# A nanobody against a helical face of a HEAT repeat protein

A lysine is the most distinctive residue of this site, offering both a charged tip to hydrogen-bond with and a long hydrocarbon stem to lie against. It belongs to a largely helical surface on our target, a HEAT repeat protein from Paenibacillaceae, and the binder is a 118-residue nanobody. All structures and binding outcomes here come from computation, and none has been measured.

Target sequence: MSGTADLDFELKMCGKKVYVTYFELWDKPGFNDRPVREQMRQTGKDEGGIRMCIQAARRIAESGLQREALKVIANSPRVDPAARDKARVLLRS

Starting nanobody: EVQLVESGGGLVQPGGSLRLSCTASGMIERILVMGWYRQAPGNQRELAATIVSYFIEFYADSVKGRFTISRDKNTVYLQMNSLKPEDTAVYYCHLIARLRGGDYDDYWGQGTQVTVSS

Predicted starting complex, target first:
Amino acid sequence: MSGTADLDFELKMCGKKVYVTYFELWDKPGFNDRPVREQMRQTGKDEGGIRMCIQAARRIAESGLQREALKVIANSPRVDPAARDKARVLLRS
Amino acid sequence: EVQLVESGGGLVQPGGSLRLSCTASGMIERILVMGWYRQAPGNQRELAATIVSYFIEFYADSVKGRFTISRDKNTVYLQMNSLKPEDTAVYYCHLIARLRGGDYDDYWGQGTQVTVSS
Repeated sequence: MSGTADLDFELKMCGKKVYVTYFELWDKPGFNDRPVREQMRQTGKDEGGIRMCIQAARRIAESGLQREALKVIANSPRVDPAARDKARVLLRS
Repeated sequence: EVQLVESGGGLVQPGGSLRLSCTASGMIERILVMGWYRQAPGNQRELAATIVSYFIEFYADSVKGRFTISRDKNTVYLQMNSLKPEDTAVYYCHLIARLRGGDYDDYWGQGTQVTVSS
């Protein structure tokens, strides 16, 4: 149980769409970031943005706020509809 | 072990269409990502299209509007319309999946040649 993340800040750093898109690859503390890093690189994210996003995902997971992050995303009207729908599906799991 | 079986490549004239398919099988517990990368001679392998879960599609700028990715369970398709000579490449099926007893990792097909030429 490490420190508590500022969820709004972390979701701005990673991006709500990106966070939920790859949720299953970074929802657990200690996740291996190699597959998600490569996927983000290939979809156009620069190395600085990739590092910030992975660090945000780790802080969310370390703080146990993964489900709260999904709730925020599911209720975000400006987030891509497919990303909101994925968050809702993940919340029902 | 994971097996990826690709099909649908070939020779086509500019403006033509092809449909690639790739079926994943083996000791797979969950597939998160399916997609297609391509590699032309002398170039690095690059993303053409990828679909995350069943919901979220990404396309390279060079193929947007012409290519459509779709997924049905363990099979991914790439519908390629309005083909151009610059689409000539080996197309590789790509998977991010969790095998039984393992973590998520990348898996790659052997590739199928697409040639667009007059």

Numbering is sequential along each chain and follows no antibody scheme. In the starting model, CDR2 meets the target's Thr21, Gln39, Thr43, Ala82 and Lys86. CDR1 and CDR3 share the target's Glu24 and Leu25, and two CDR3 aspartates pair with its Arg34. The framework rests on its Gln42 and Thr43.

Every replacement is in the nanobody, and each variant is compared with the parent sequence, meaning the best design so far.

## 1. F58M + Y104W + D106Q

This variant scores above the starting design and becomes the parent sequence. In CDR3, Trp104 covers the target's Glu24 and Leu25 as tyrosine did, and adds a hydrogen bond to the Glu24 backbone. Gln106 gives up the salt bridge to target Arg34 and only grazes Glu38, while Met58 in CDR2 loses phenylalanine's packing on target Thr21 and Thr43. The tryptophan is the plausible source of the gain, though the three replacements cannot be separated.

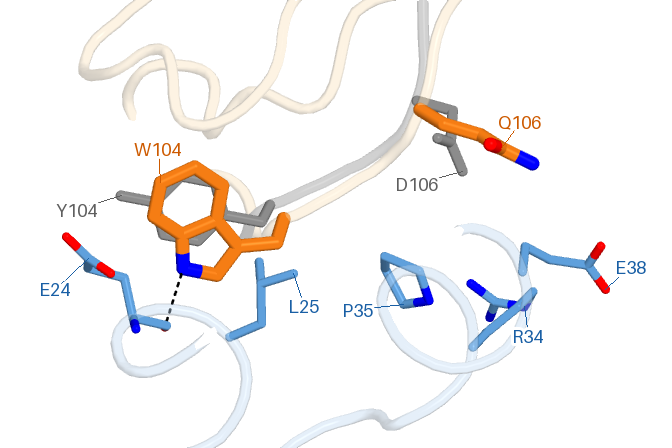
Y104W and D106Q beside target Glu24, Leu25, Arg34 and Glu38, with old side chains gray, new ones orange and target residues blue. Throughout, dashed lines are the polar contacts of just the one model drawn; some don't hold up in repeat predictions, and the text doesn't count them.

## 2. L32H + V33I + D103I

Predicted affinity falls sharply, and the model finds no reliable pose. In the parent sequence, CDR1's Leu32 lies against target Glu24 and Leu25, whereas Val33 and Asp103 only brush the target. A polar histidine may suit that packing role poorly, but there is no trustworthy structure to check.

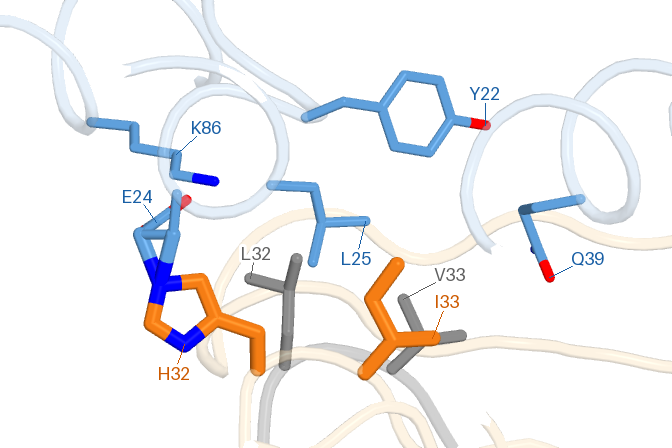
L32H and V33I with target Tyr22, Glu24, Leu25 and Gln39.

## 3. S53G + D103N + Q106R

The variant ranks far worse than the parent sequence. Ser53 in CDR2 both touched and hydrogen-bonded to target Lys86, and glycine keeps neither contact. Asn103 makes no lasting contact, while Arg106 gains packing on target Pro35 and Glu38. Losing the serine hydroxyl is a reasonable suspect, although the charge of CDR3 changes too.

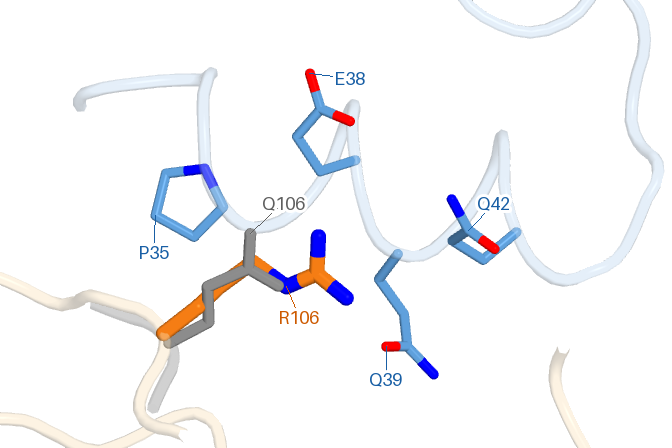
Q106R with target Pro35, Glu38, Gln39 and Gln42.

## 4. Y54G + F55I + E57T

Predicted affinity rises, and all three CDR2 replacements are carried forward. Positions 54 and 57 make no persistent target contact before or after. Ile55 stays on target Lys86 but lacks phenylalanine's contact with Ala82. Nearby, the binder's Ile56 gains target Ala83 and Met58 gains target Thr43, so the loop may be settling more closely, perhaps helped by the flexible glycine.

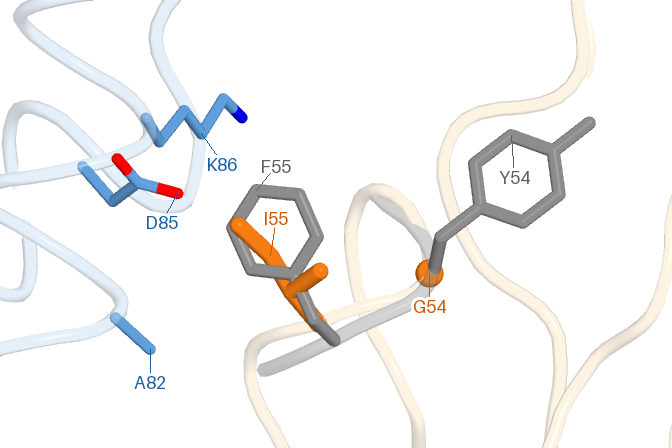
F55I and Y54G with target Ala82, Asp85 and Lys86.

## 5. L32F + T50V + S53I

By the model, this variant is much less likely to bind, and it has no dependable pose. Two hydroxyls disappear together: that of Thr50, which bonded to target Gln39, and that of Ser53, which bonded to target Lys86. Valine and isoleucine side chains cannot make those bonds. The bulkier ring at position 32 could also contribute.

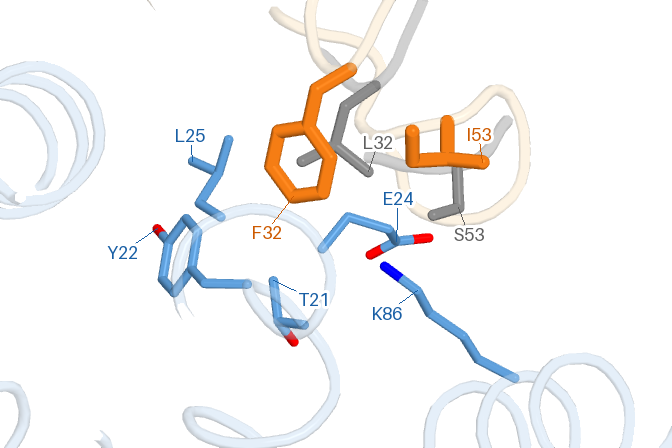
L32F and S53I with target Thr21, Glu24, Leu25 and Lys86.

## 6. I55Y

I55Y scores about level with the parent sequence, which is retained. Tyrosine keeps the packing on target Lys86, adds Ala82 and hydrogen-bonds to the Lys86 backbone. However, the binder's Ile56 loses target Ala83 and Met58 loses target Thr43, so gains and losses may cancel.

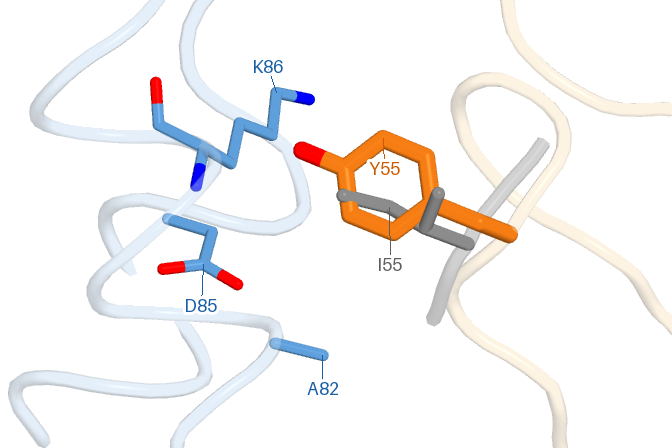
I55Y with target Ala82, Asp85 and Lys86.

## 7. V33L + V52I + I56K

Predicted affinity is much lower. Ile56 sat among target Thr21, Ala82, Ala83 and Lys86, but lysine manages only a glancing contact with Thr21. Leu33 reaches target Gln39 and Ile52 adds Tyr22, while the binder's Thr50 loses its bond to Gln39. Putting a charge into a largely nonpolar patch is one likely cost, and crowding by the other two replacements may be another.

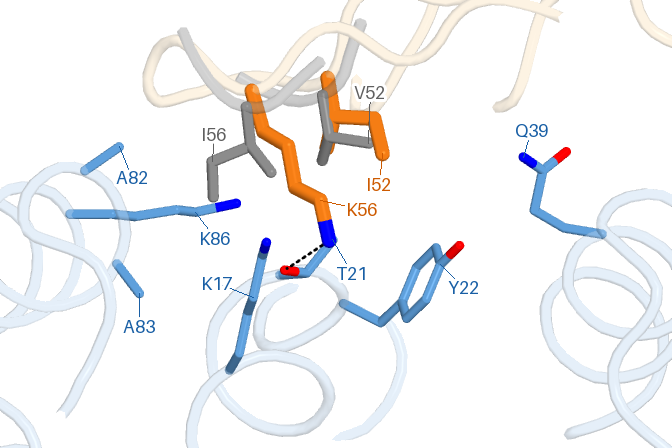
I56K and V52I with target Thr21, Tyr22, Ala82, Ala83 and Lys86.

## 8. V33Y + V52M + S53G

This combination scores far below the parent sequence. Tyr33 and Met52 both reach target Gln39, and Met52 also touches Thr21 and Tyr22. Gly53 holds target Lys86 only through a backbone hydrogen bond. Elsewhere, the binder's Tyr37 loses a bond to Gln39, and its Arg30 switches salt bridges from target Glu24 to Asp27. The larger side chains may be disturbing their neighbours as they make new contacts.

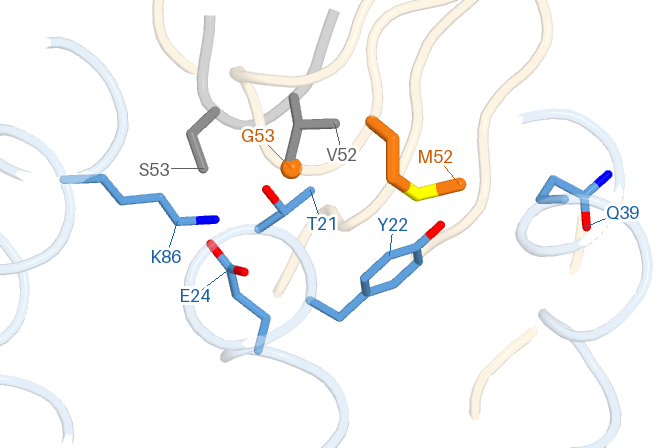
V52M and S53G with target Thr21, Tyr22, Gln39 and Lys86.

## 9. W104R

With W104R alone, predicted affinity falls steeply and no convincing pose remains. Tryptophan laid a broad ring on target Glu24 and Leu25 and bonded to the Glu24 backbone. Arginine might seem a natural partner for a glutamate, but the result suggests that the ring surface matters more here than opposite charge.

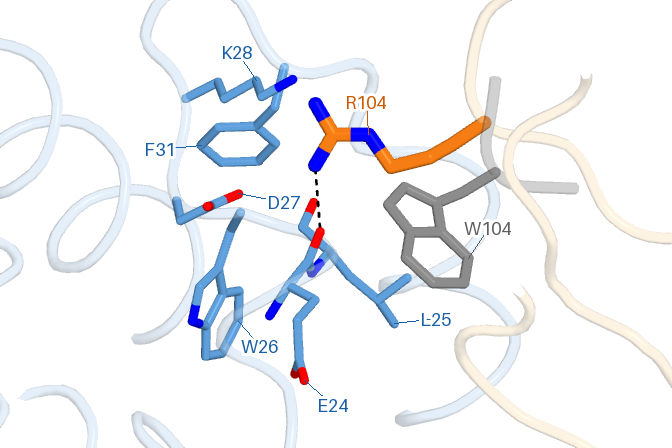
W104R with target Glu24, Leu25, Trp26 and Asp27.

## 10. L32F + V33A + D103S

Here the ranking is much worse. Phe32 extends leucine's contacts with target Glu24 and Leu25 to Thr21 and Tyr22, while Ala33 and Ser103 give up their faint contacts. The binder's Thr50 loses its hydrogen bond to target Gln39, and Met58 leaves target Thr43. The ring may be displacing CDR2, but it is not tested alone.

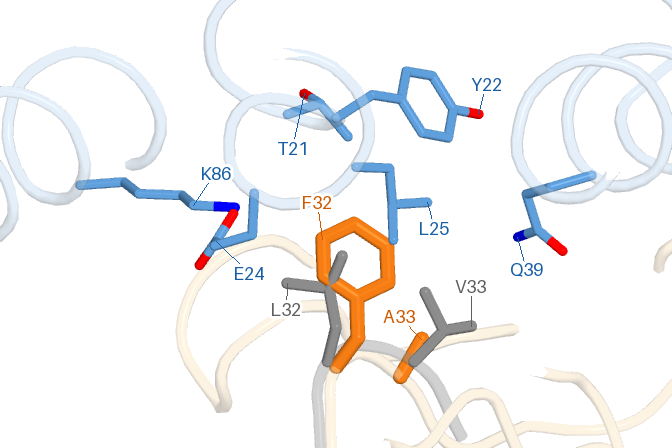
L32F and V33A with target Thr21, Tyr22, Glu24, Leu25 and Gln39.

## 11. I55L + I56L + I96F

The model makes binding far less likely for this variant, and the pose shifts. Leu55 takes over the patch of target Thr21, Ala82, Ala83 and Lys86, while Leu56 moves to target Thr43. In CDR3, Phe96 keeps target Leu25 and Pro35 and adds Gln39, but framework Tyr37 loses its hold on target Gln39 and Gln42. All three replacements remain hydrophobic, which points to shape as the problem.

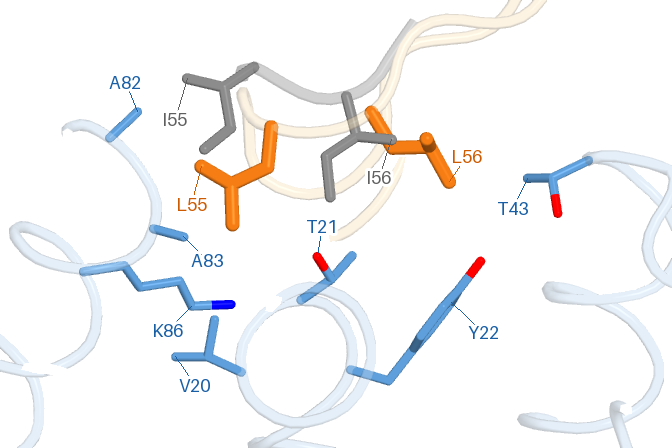
I56L and I55L with target Thr21, Thr43, Ala82, Ala83 and Lys86, the old binder laid onto the new pose.

## 12. W104H

Predicted affinity is far lower with histidine at 104. It still lies on target Glu24 and Leu25, but the backbone hydrogen bond is gone and the nanobody shifts, with its Leu32 leaving Glu24. Since tyrosine supported the starting pose, a large aromatic ring seems to be what this position needs.

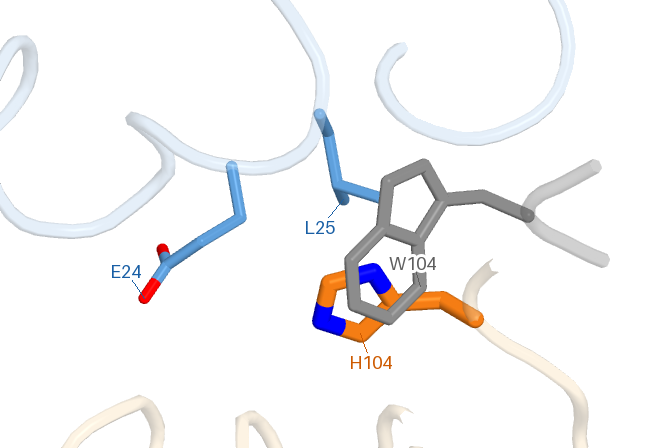
W104H with target Glu24 and Leu25.

## 13. I56R

I56R scores well below the parent sequence. Arginine abandons isoleucine's seat among target Thr21, Ala82, Ala83 and Lys86, and merely skims Val18, Tyr22 and Thr43. Framework contacts with target Gln39 and Thr43 are also lost. This single replacement supports the idea that a long, charged side chain fits the patch poorly.

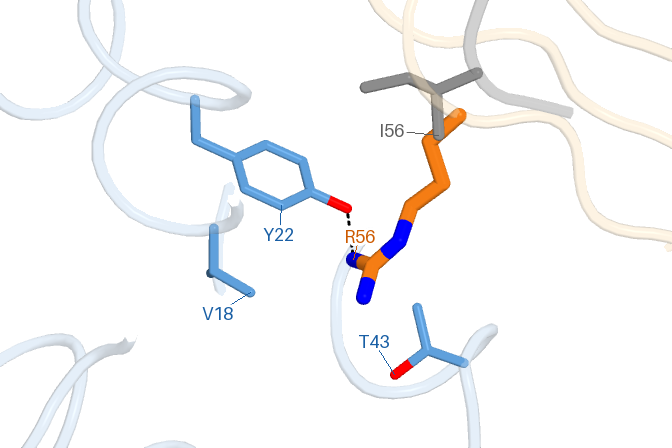
I56R with target Val18, Tyr22 and Thr43, the old binder laid onto the new pose.

## 14. R98K

R98K ranks better and is kept in the new parent sequence. Neither side chain at this CDR3 position makes a lasting target contact. Elsewhere, the binder's Arg45 gains a backbone hydrogen bond to target Gln42 and Thr50 closes on Gln39, while Arg30 loses its salt bridge to target Glu24. These mixed, indirect changes do not clearly explain the gain.

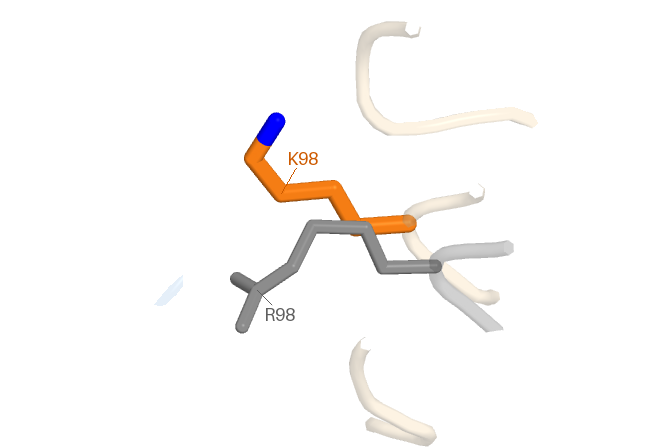
R98K, with no target residue close enough to be drawn.

## 15. T50N + V52Q + D105Y

A large fall in predicted affinity follows, with no pose that can be trusted. Thr50 touched and hydrogen-bonded to target Gln39, Val52 rested on target Thr21, and Asp105 hardly reached target Pro35. Amides may fit badly where two compact, branched side chains sat, though the tyrosine could share the responsibility.

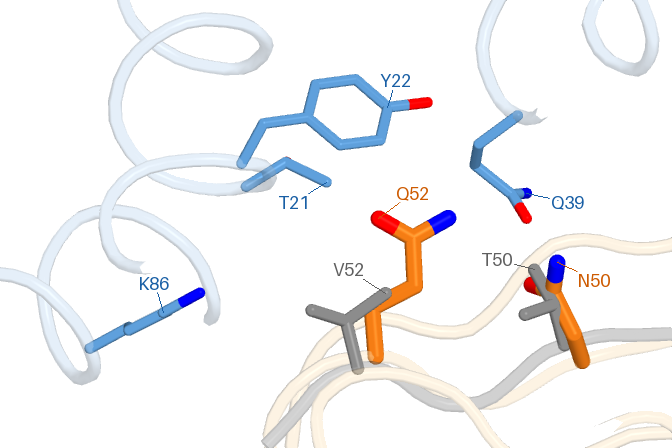
V52Q and T50N with target Thr21, Tyr22, Gln39 and Lys86.

## 16. I56S

Serine at 56 leaves the nanobody much less likely to bind, by the model, which cannot place it with confidence. Serine is uncharged, so charge alone cannot account for the sensitivity of this position. Isoleucine's nonpolar bulk against target Thr21, Ala82, Ala83 and Lys86 appears to be needed.

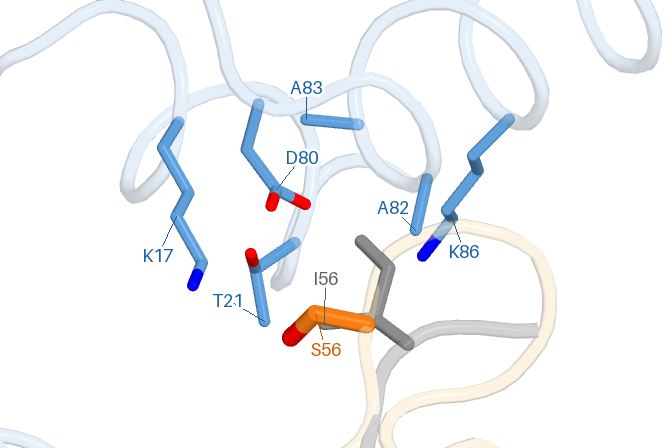
I56S with target Thr21, Ala82, Ala83 and Lys86, the variant laid onto the earlier design's pose.

## 17. M58F

Restoring phenylalanine leaves predicted affinity essentially unchanged, and Met58 stays. The ring keeps target Thr43 and adds Lys17 and Thr21, while the binder's Arg45 loses its backbone bond to target Gln42. Either hydrophobic residue seems to serve, which hints that F58M contributed little to the first variant's gain.

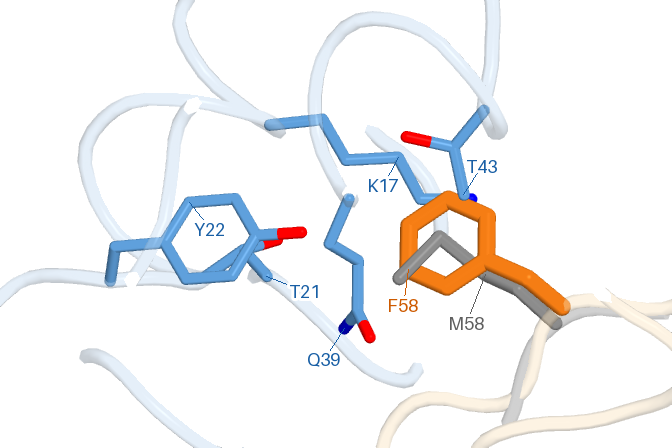
M58F with target Lys17, Thr21 and Thr43.

## 18. V52H

V52H ranks far below the parent sequence. Histidine still touches target Thr21 and also reaches Lys86, but the nanobody adopts a different pose. Isoleucine, methionine and glutamine here also appeared in much lower-scoring variants, alongside other replacements, so the space may favor something as small as valine.

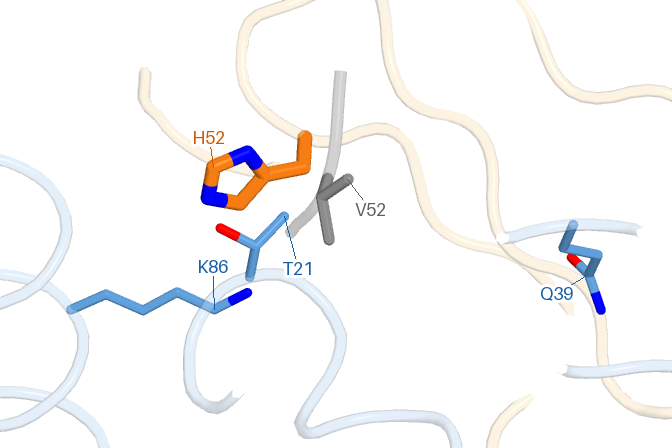
V52H with target Thr21, Gln39 and Lys86.

## The final design and what the target wants

The best design is variant 14, which carries Y54G + F55I + E57T + F58M + R98K + Y104W + D106Q. It scores far above the starting nanobody, and its interface is predicted with confidence.

Final sequence: EVQLVESGGGLVQPGGSLRLSCTASGMIERILVMGWYRQAPGNQRELAATIVSGIITMYADSVKGRFTISRDKNTVYLQMNSLKPEDTAVYYCHLIAKLRGGDWDQYWGQGTQVTVSS

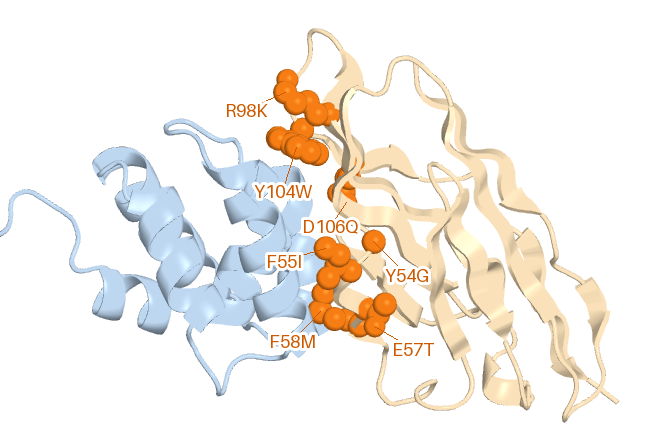
The whole final complex, with the target pale blue, the binder pale orange and the side chains that differ from the start as orange spheres.

The predictions favor two nonpolar anchors on the binder. One is isoleucine at 56, against target Thr21, Ala82, Ala83 and the stem of Lys86. The other is a large aromatic at 104, best as tryptophan, covering target Glu24 and Leu25 and bonding to the Glu24 backbone. Compact valine is preferred at 52, on target Thr21.

The models also favor keeping the hydroxyls of Thr50, for target Gln39, and Ser53, for target Glu24 and Lys86, along with Leu32 on target Tyr22 and Glu24. That evidence is weaker, since none of the three is replaced alone. Framework Tyr37, Arg45 and Leu47 hold target Gln42, and Ile96 rests on target Pro35 and Val36. There is more freedom at 55, which accepts isoleucine or tyrosine, and at 58, which accepts methionine or phenylalanine.

The predictions argue against charged or small polar residues at 56, arginine or histidine at 104, and extra bulk at 52. On this surface, a side chain that touches more of the target often scores no better when the contacts around it are disturbed.